The starting design is a 119-residue nanobody that sits against a helix of its target, an AraC family transcriptional regulator from Sphingomonadaceae. Every structure and binding effect described here comes from computation, not measurement.

Target sequence: MLETARSALGDGAGRPRGPWLLLLSEVLLLAGKQVEFIHHAERPWSSATFSGSRHTIALAFEGVDAIVEGEALIAALPDHEFTVPGRIVADAAIAAVDHAAGPPARMTVEVELLLLDDC

Starting design: QVQLQESGGGLVQAGGSLRLSCAASGSTSGINGTGWYRQAPGKEREFVAAIYSDGSTYYRDSVKGRFTISRDNAKNTVYLQMNSLKPEDTAVYYCAALSDLGGRYELYWGQGTQVTVSS

This is the structural model for those sequences.
Amino acid sequence: MLETARSALGDGAGRPRGPWLLLLSEVLLLAGKQVEFIHHAERPWSSATFSGSRHTIALAFEGVDAIVEGEALIAALPDHEFTVPGRIVADAAIAAVDHAAGPPARMTVEVELLLLDDC
Amino acid sequence: QVQLQESGGGLVQAGGSLRLSCAASGSTSGINGTGWYRQAPGKEREFVAAIYSDGSTYYRDSVKGRFTISRDNAKNTVYLQMNSLKPEDTAVYYCAALSDLGGRYELYWGQGTQVTVSS
Repeated sequence: MLETARSALGDGAGRPRGPWLLLLSEVLLLAGKQVEFIHHAERPWSSATFSGSRHTIALAFEGVDAIVEGEALIAALPDHEFTVPGRIVADAAIAAVDHAAGPPARMTVEVELLLLDDC
Repeated sequence: QVQLQESGGGLVQAGGSLRLSCAASGSTSGINGTGWYRQAPGKEREFVAAIYSDGSTYYRDSVKGRFTISRDNAKNTVYLQMNSLKPEDTAVYYCAALSDLGGRYELYWGQGTQVTVSS
């Protein structure tokens, strides 16, 4: 298993839980009820002008009905208006889609979000 | 499995107040956060307020200072006190709970309660 437990140092140490959980809640709103959450990672991000964090959320959709919901997520994500108080969601993109033939068929989707500090 | 039951919606004049309640039952030990979303006709469901297990609270900017979210852990109930209500607050209000059981995140929804603010 490649995935390790989030470390206190790498998980936005000292940050309130709510901001990334709000992101996750809105991604899950778009993904429907049949989604499986796989993984979340948060990394600091900066440019010459801005600072913030980059979030990766990995999701899986198993079976035909779930995969249809995952395709709806893929279509809706770029236009979704996220609400994260104190931050601006500057980018929301599908970073990867992987398909495994069944049975059951399985689709894995990786979402990447860029949050900019608002203050 | 988590079940959420909203109450407290209704019709109120602009400037008035309402208090919404969201009672959680079932497997509630995994709930990381509980909050409120709302959906007006023809609009996307949007975030209103949330309270997380660490006590942190978050508000949509347009309700900040007018709405207060609070929690009674003994009753497994979250409240949304809505003061200085405006016609634009008219919507169906949904309770949402984010459950985390060993890294498995699931978002649960109530049935919604109508809030109508007349001018």

Numbering runs sequentially along each chain, not by an antibody scheme. From the binder's CDR2 loop, Tyr52 and Tyr58 cover the helix around target Gly18 and Leu22. From CDR3, Leu98, Tyr105 and Leu107 lie along a largely nonpolar strip that includes target Leu21, Leu24 and Leu28. The framework also takes part: Phe47 meets target Leu22, Thr83 and Pro85, Arg45 and Trp109 rest on target Leu29, and Glu44 hydrogen-bonds to target His80.

## Candidate 1: Ser53Thr

In terms of predicted binding, Ser53Thr leaves the binder about on par with the starting design. Neither side chain at this CDR2 position keeps in contact with the target, so the added methyl group probably has little to act on. The starting design remains the running best.

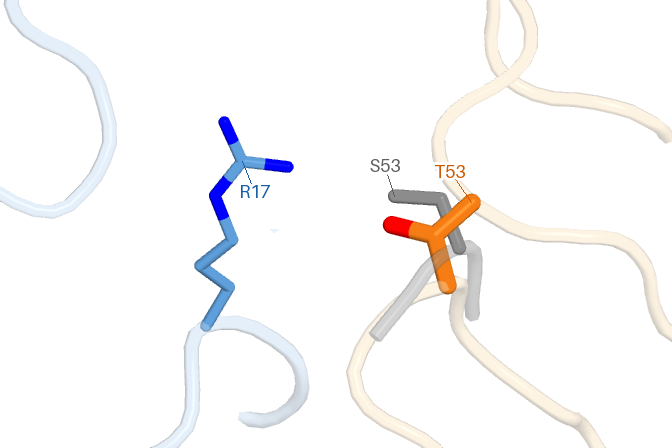
Ser53Thr near target Arg17, with the old side chain in gray, the new one in orange and the target in blue. Only one of the repeated predictions is pictured each time, with dashes for its possible hydrogen bonds; the description keeps to bonds found in a majority of the models.

## Candidate 2: Ser53Gln + Ser56Tyr

Variant Ser53Gln + Ser56Tyr, modelled against the target, suffers a large loss in affinity. Neither CDR2 serine has a lasting target contact, yet with both enlarged the binder can no longer be placed reliably. Crowding is possible, but the contacts do not explain the loss. Both swaps are dropped.

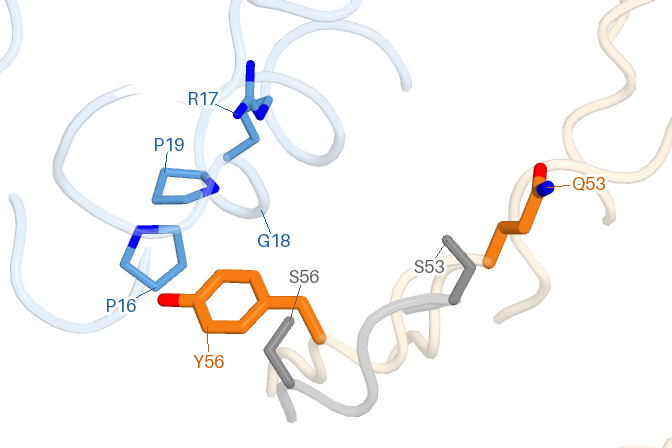
Ser53Gln + Ser56Tyr with target Pro16, Arg17, Gly18 and Pro19.

## Candidate 3: Asn32Leu + Leu107Pro

With Asn32Leu + Leu107Pro, predicted binding deteriorates sharply relative to the running best. Beforehand, Asn32 in CDR1 grazes target Leu21, and Leu107 lies against target Ser25 and Leu28. Afterward, no dependable complex emerges. Proline could both shrink that contact and distort CDR3, though either swap may be responsible, and neither is kept.

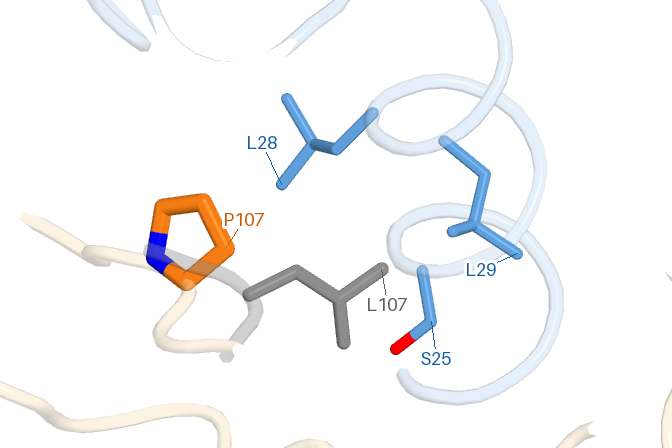
Leu107Pro beside target Ser25, Leu28 and Leu29.

## Candidate 4: Tyr58Phe + Leu98Phe

Consider Tyr58Phe + Leu98Phe: computed affinity falls far below that of the running best. Binder Tyr58 originally spans target Gly18, Pro19, Leu22 and Pro85, while Leu98 touches target Leu21. One swap removes a hydroxyl and the other adds a bulky ring. Together they leave the binding geometry uncertain, with no way to divide the blame, and the pair is discarded.

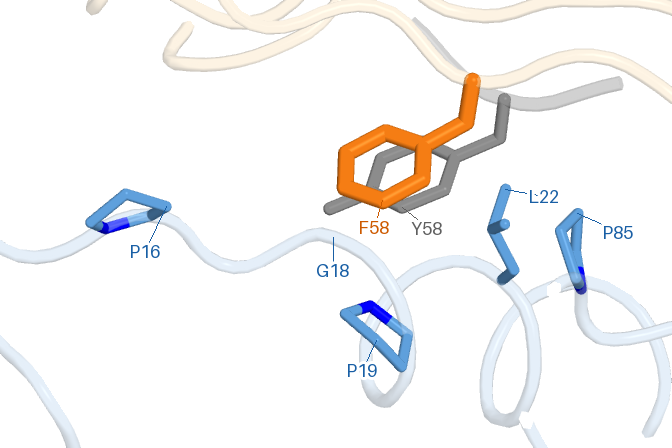
Tyr58Phe among target Gly18, Pro19, Leu22 and Pro85.

## Candidate 5: Asn32Trp

Introducing Asn32Trp into the binder greatly decreases its predicted affinity. The asparagine only brushes target Leu21, and the tryptophan variant finds no convincing position on the target. A light contact need not mean spare room, and the large indole may simply not fit here. Asn32 stays.

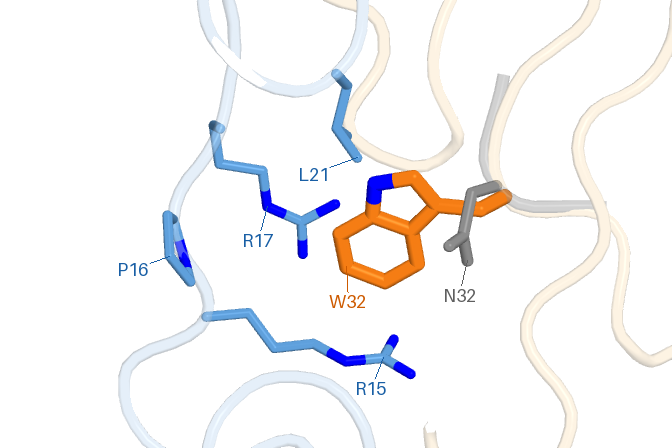
Asn32Trp with target Arg15, Pro16, Arg17 and Leu21.

## Candidate 6: Asn32Tyr + Leu107Met

The Asn32Tyr + Leu107Met variant shows much poorer modelled binding. A ring replaces the small CDR1 amide near target Leu21, and a flexible chain replaces the branched leucine on target Ser25 and Leu28. The complex becomes ill defined, and the pair is set aside. The result fits an intolerance of bulk at binder position 32, although methionine may contribute.

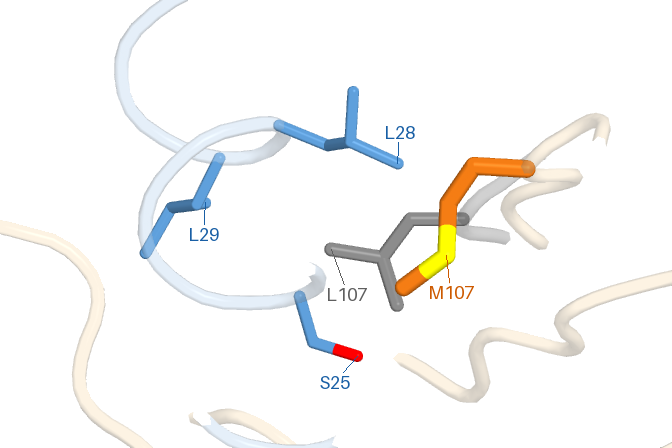
Leu107Met next to target Ser25, Leu28 and Leu29.

## Candidate 7: Leu107Arg

In terms of binding the target, Leu107Arg is expected to make the binder far inferior to the running best. Leucine's fit against target Ser25 and Leu28 gives way to an unresolved arrangement. A long, charged side chain presumably suits this leucine-rich stretch of helix poorly, since burying a charge costs its hydration. Leu107 is retained.

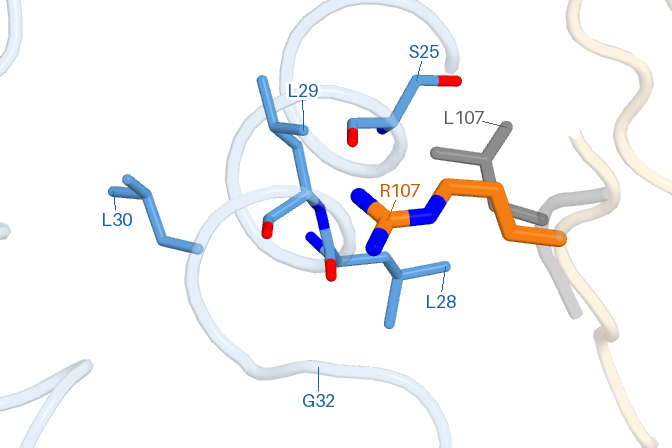
Leu107Arg, overlaid on the earlier design's pose, with target Ser25, Leu28, Leu29, Leu30 and Gly32.

## Candidate 8: Tyr105Leu

Variant Tyr105Leu, assessed against the target, gives a large loss in computed affinity. The CDR3 tyrosine lies in a hydrophobic patch formed by target Trp20, Leu21, Leu24 and Phe37, whereas the leucine variant has no trustworthy placement. Nonpolar character alone seems insufficient, and the patch may need the reach and flat face of a ring. The swap is rejected.

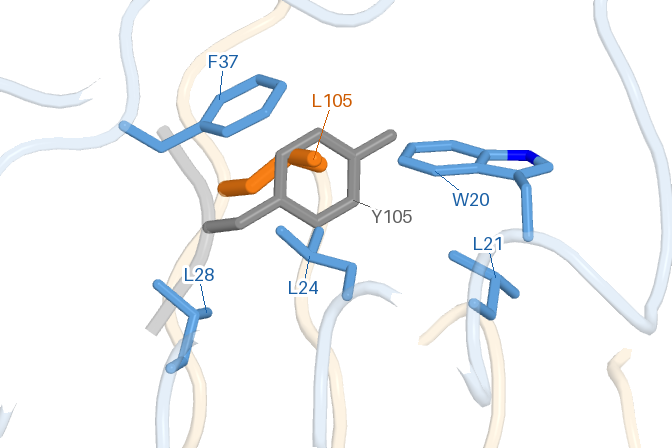
Tyr105Leu among target Trp20, Leu21, Leu24, Leu28 and Phe37.

## Candidate 9: Tyr58Val

For Tyr58Val, modelled binding deteriorates severely relative to the running best. The binder's tyrosine bridges the target helix, at Gly18, Pro19 and Leu22, and the target loop at Pro85. Valine is probably too short to span them, and no clear binding mode survives. The starting design still stands.

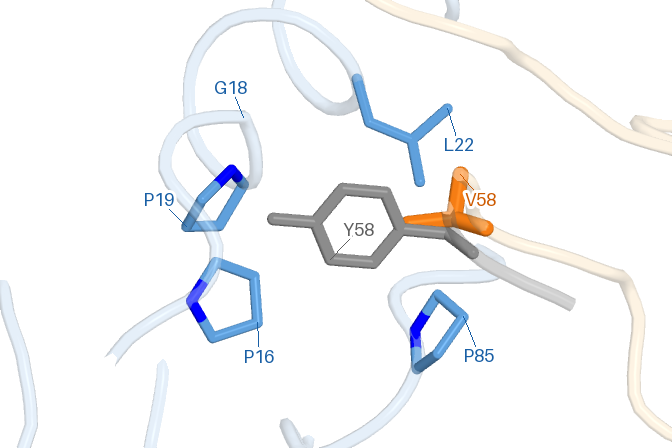
Tyr58Val with target Gly18, Pro19, Leu22 and Pro85.

## Candidate 10: Glu106Lys

Consider Glu106Lys. Relative to the running best, predicted affinity is raised. The CDR3 glutamate has no persistent target contact, and lysine only skims target Leu28 and Lys33. Elsewhere, binder Tyr37 gains a hydrogen bond to target Glu26 and binder Tyr105 gains one to target Arg17, while the bond from binder Glu44 to target His80 disappears.

The charge reversal may therefore act indirectly, by changing how the binder settles on the helix. Glu106Lys is carried forward in the new running best.

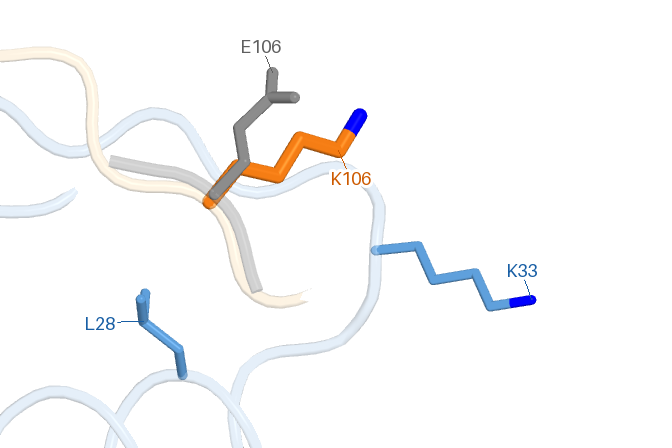
Glu106Lys near target Leu28 and Lys33.

## Candidate 11: Tyr58Asp + Tyr105Phe

Introducing Tyr58Asp + Tyr105Phe decreases the binder's computed affinity. Asp58 forms a salt bridge with target Arg17 and still meets Pro85, but gives up Gly18, Pro19 and Leu22. Binder Phe105 keeps the hydrophobic patch but lacks the hydroxyl that bonds to Arg17.

Binder Ser56 now hydrogen-bonds to that arginine, and binder Tyr52 leans on it while leaving target Gly18 and Leu22. The new contacts apparently fail to repay those lost. The swaps' separate effects are unknown, and neither is adopted.

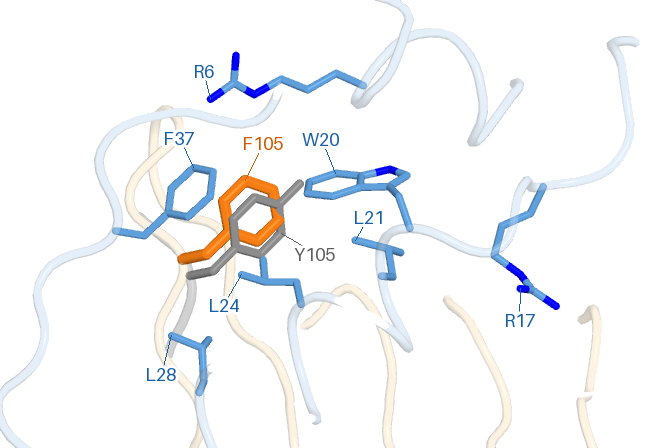
Tyr105Phe with target Arg17, Trp20, Leu21, Leu24 and Phe37.

## Candidate 12: Leu107Lys

The Leu107Lys variant shows far poorer predicted binding. In the running best, Leu107 nestles against target Ser25, Leu28 and Leu29, and with lysine the binder has no well-defined seat. As with arginine, a charge seems out of place on this surface, even though lysine helps at the neighboring binder position. The swap is dropped.

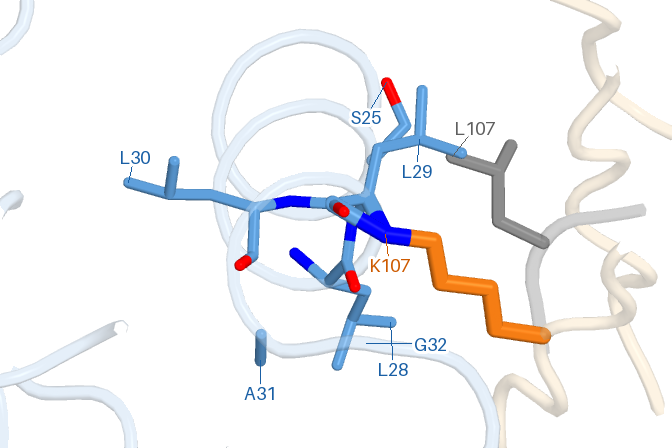
Leu107Lys beside target Ser25, Leu28, Leu29 and nearby residues.

## Candidate 13: Tyr105Trp

In terms of modelled binding, Tyr105Trp makes the binder inferior to the running best. Tryptophan still covers target Trp20, Leu21, Leu24 and Phe37, but the hydrogen bond to target Arg17 is gone. The larger ring reaches no new partner, so the missing bond is a plausible cause. Tyr105 stays.

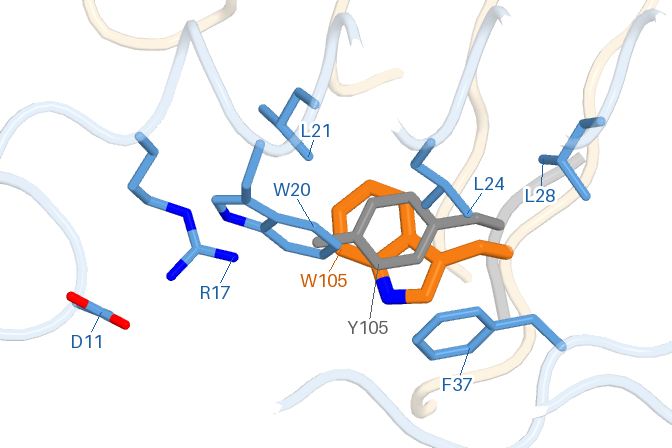
Tyr105Trp among target Arg17, Trp20, Leu21, Leu24 and Phe37.

## Candidate 14: Tyr52Gln + Ser53Thr

Variant Tyr52Gln + Ser53Thr, modelled against the target, delivers a large gain in affinity. Gln52 keeps tyrosine's contacts with target Gly18 and Leu21, releases Leu22, and adds a hydrogen bond to the Gly18 backbone. In the framework, Trp109 gains contact with target Gly32 and Lys33, while Tyr37 loses its bond to target Glu26.

Binder Thr53, like the serine, has no regular partner, and it was neutral in the starting design. This points to the slimmer glutamine fitting the start of the helix better, although that swap is not tested alone. Both join Glu106Lys in the running best.

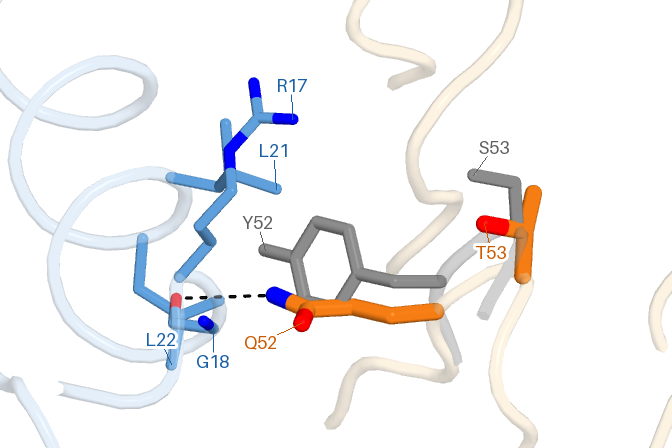
Tyr52Gln + Ser53Thr with target Arg17, Gly18, Leu21 and Leu22.

## Candidate 15: Tyr59Thr + Tyr105Trp

With Tyr59Thr + Tyr105Trp, computed binding deteriorates greatly relative to the running best. CDR2 position 59 grazes target Pro85 with either side chain. Binder Tyr105 at this stage rests on target Leu24 and Phe37 and bonds to Arg17; tryptophan adds Trp20 and Leu21 but forfeits the bond. Binder Gln52 also loosens against target Gly18, and Trp109 leaves target Gly32 and Lys33. The contact changes cast suspicion on tryptophan without isolating it, and neither swap is kept.

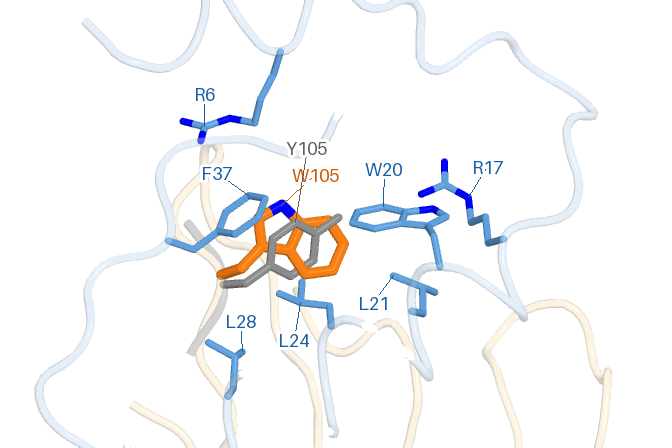
Tyr105Trp near target Arg17, Trp20, Leu21, Leu24 and Phe37.

## Candidate 16: Tyr105Trp

Consider Tyr105Trp alone, now in the design carrying Gln52 and Thr53. Predicted affinity is lowered steeply. The indole gains target Trp20 and Leu21 and loses the Arg17 bond, while binder Gln52 and Trp109 lose their close fit to target Gly18 and Gly32, respectively. Tryptophan thus suffices for a large loss, perhaps because its bulk also shifts the binder. The running best is unchanged.

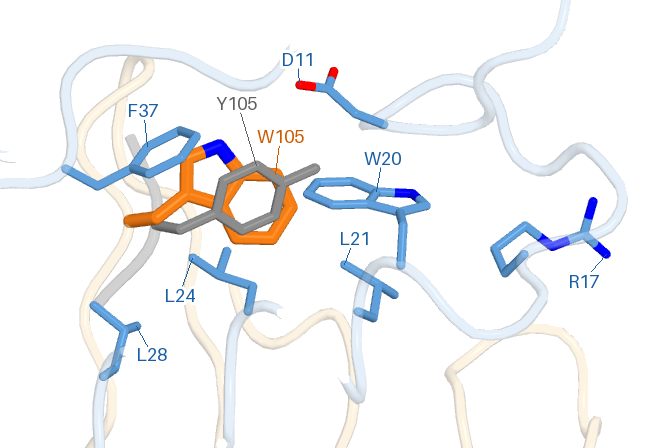
Tyr105Trp with target Arg17, Trp20, Leu21, Leu24, Leu28 and Phe37.

## Candidate 17: Gln52Val + Tyr105Trp

Introducing Gln52Val + Tyr105Trp leaves the binder's expected affinity about unchanged. Val52 touches only target Leu21, giving up Gly18, and Trp105 meets target Leu21, Leu24 and Phe37 without bonding to Arg17. Binder Asn32 now bonds to that arginine and presses on target Leu21. Binder Tyr37 regains its bond to target Glu26, although Trp109 leaves target Gly32 and Lys33.

Since tryptophan alone is so costly, valine evidently compensates, possibly by allowing this rearrangement. The tie does not displace the running best.

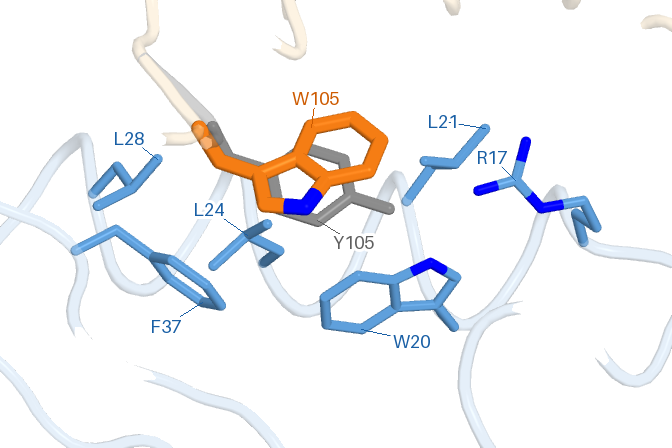
Tyr105Trp beside target Arg17, Leu21, Leu24 and Phe37.

## Candidate 18: Asn32Gly + Leu98Met

The Asn32Gly + Leu98Met variant shows much poorer computed binding. In the running best, Asn32 lightly touches target Leu21 and Leu98 sits against target Leu21 and Leu24; the variant yields no credible complex. Glycine may loosen CDR1 and methionine may fit less snugly, but their effects cannot be separated. Both are discarded.

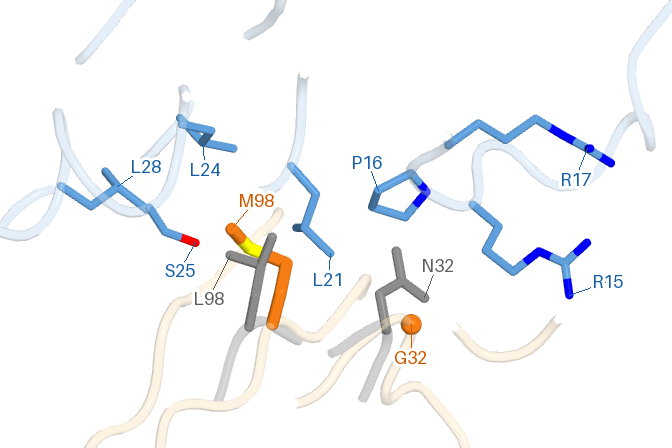
Asn32Gly + Leu98Met with target Arg17, Leu21, Leu24, Ser25 and Leu28.

## The final design and what the target favors

The overall best is candidate 14, which carries Tyr52Gln + Ser53Thr + Glu106Lys. It is predicted to bind far better than the starting design, and its interface is modelled with confidence.

Final design: QVQLQESGGGLVQAGGSLRLSCAASGSTSGINGTGWYRQAPGKEREFVAAIQTDGSTYYRDSVKGRFTISRDNAKNTVYLQMNSLKPEDTAVYYCAALSDLGGRYKLYWGQGTQVTVSS

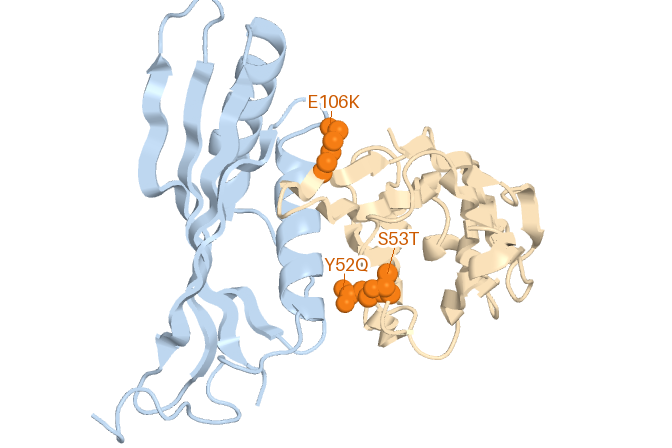
The whole final complex, with the target in pale blue, the binder in pale orange and the side chains of Tyr52Gln + Ser53Thr + Glu106Lys as orange spheres.

The predictions favor a binder that covers the target's leucine-rich helix with well-fitted nonpolar groups. Binder Phe47 and Tyr58 bridge target Leu22 and Pro85 with their rings, Leu98 and Leu107 follow the helix, and Tyr37, Arg45 and Trp109 gather around target Leu29. At binder position 105 they favor tyrosine, whose ring meets target Leu24 and Phe37 while its hydroxyl can reach Arg17.

Hydrogen bonds secure the ends of this surface. Binder position 52 appears to prefer something smaller than tyrosine: glutamine bonds to the target Gly18 backbone, and valine serves about as well when paired with Trp105. At position 106 lysine is favored over glutamate, and in the final model it bonds to the backbone of target Lys33.

The predictions argue against a positive charge at binder position 107, aliphatic replacements for the rings at 58 and 105, and tryptophan at 105 without a compensating swap. Asn32 and Leu98 are best left alone, since every variant altering them fares much worse, although only Asn32Trp is tested in isolation.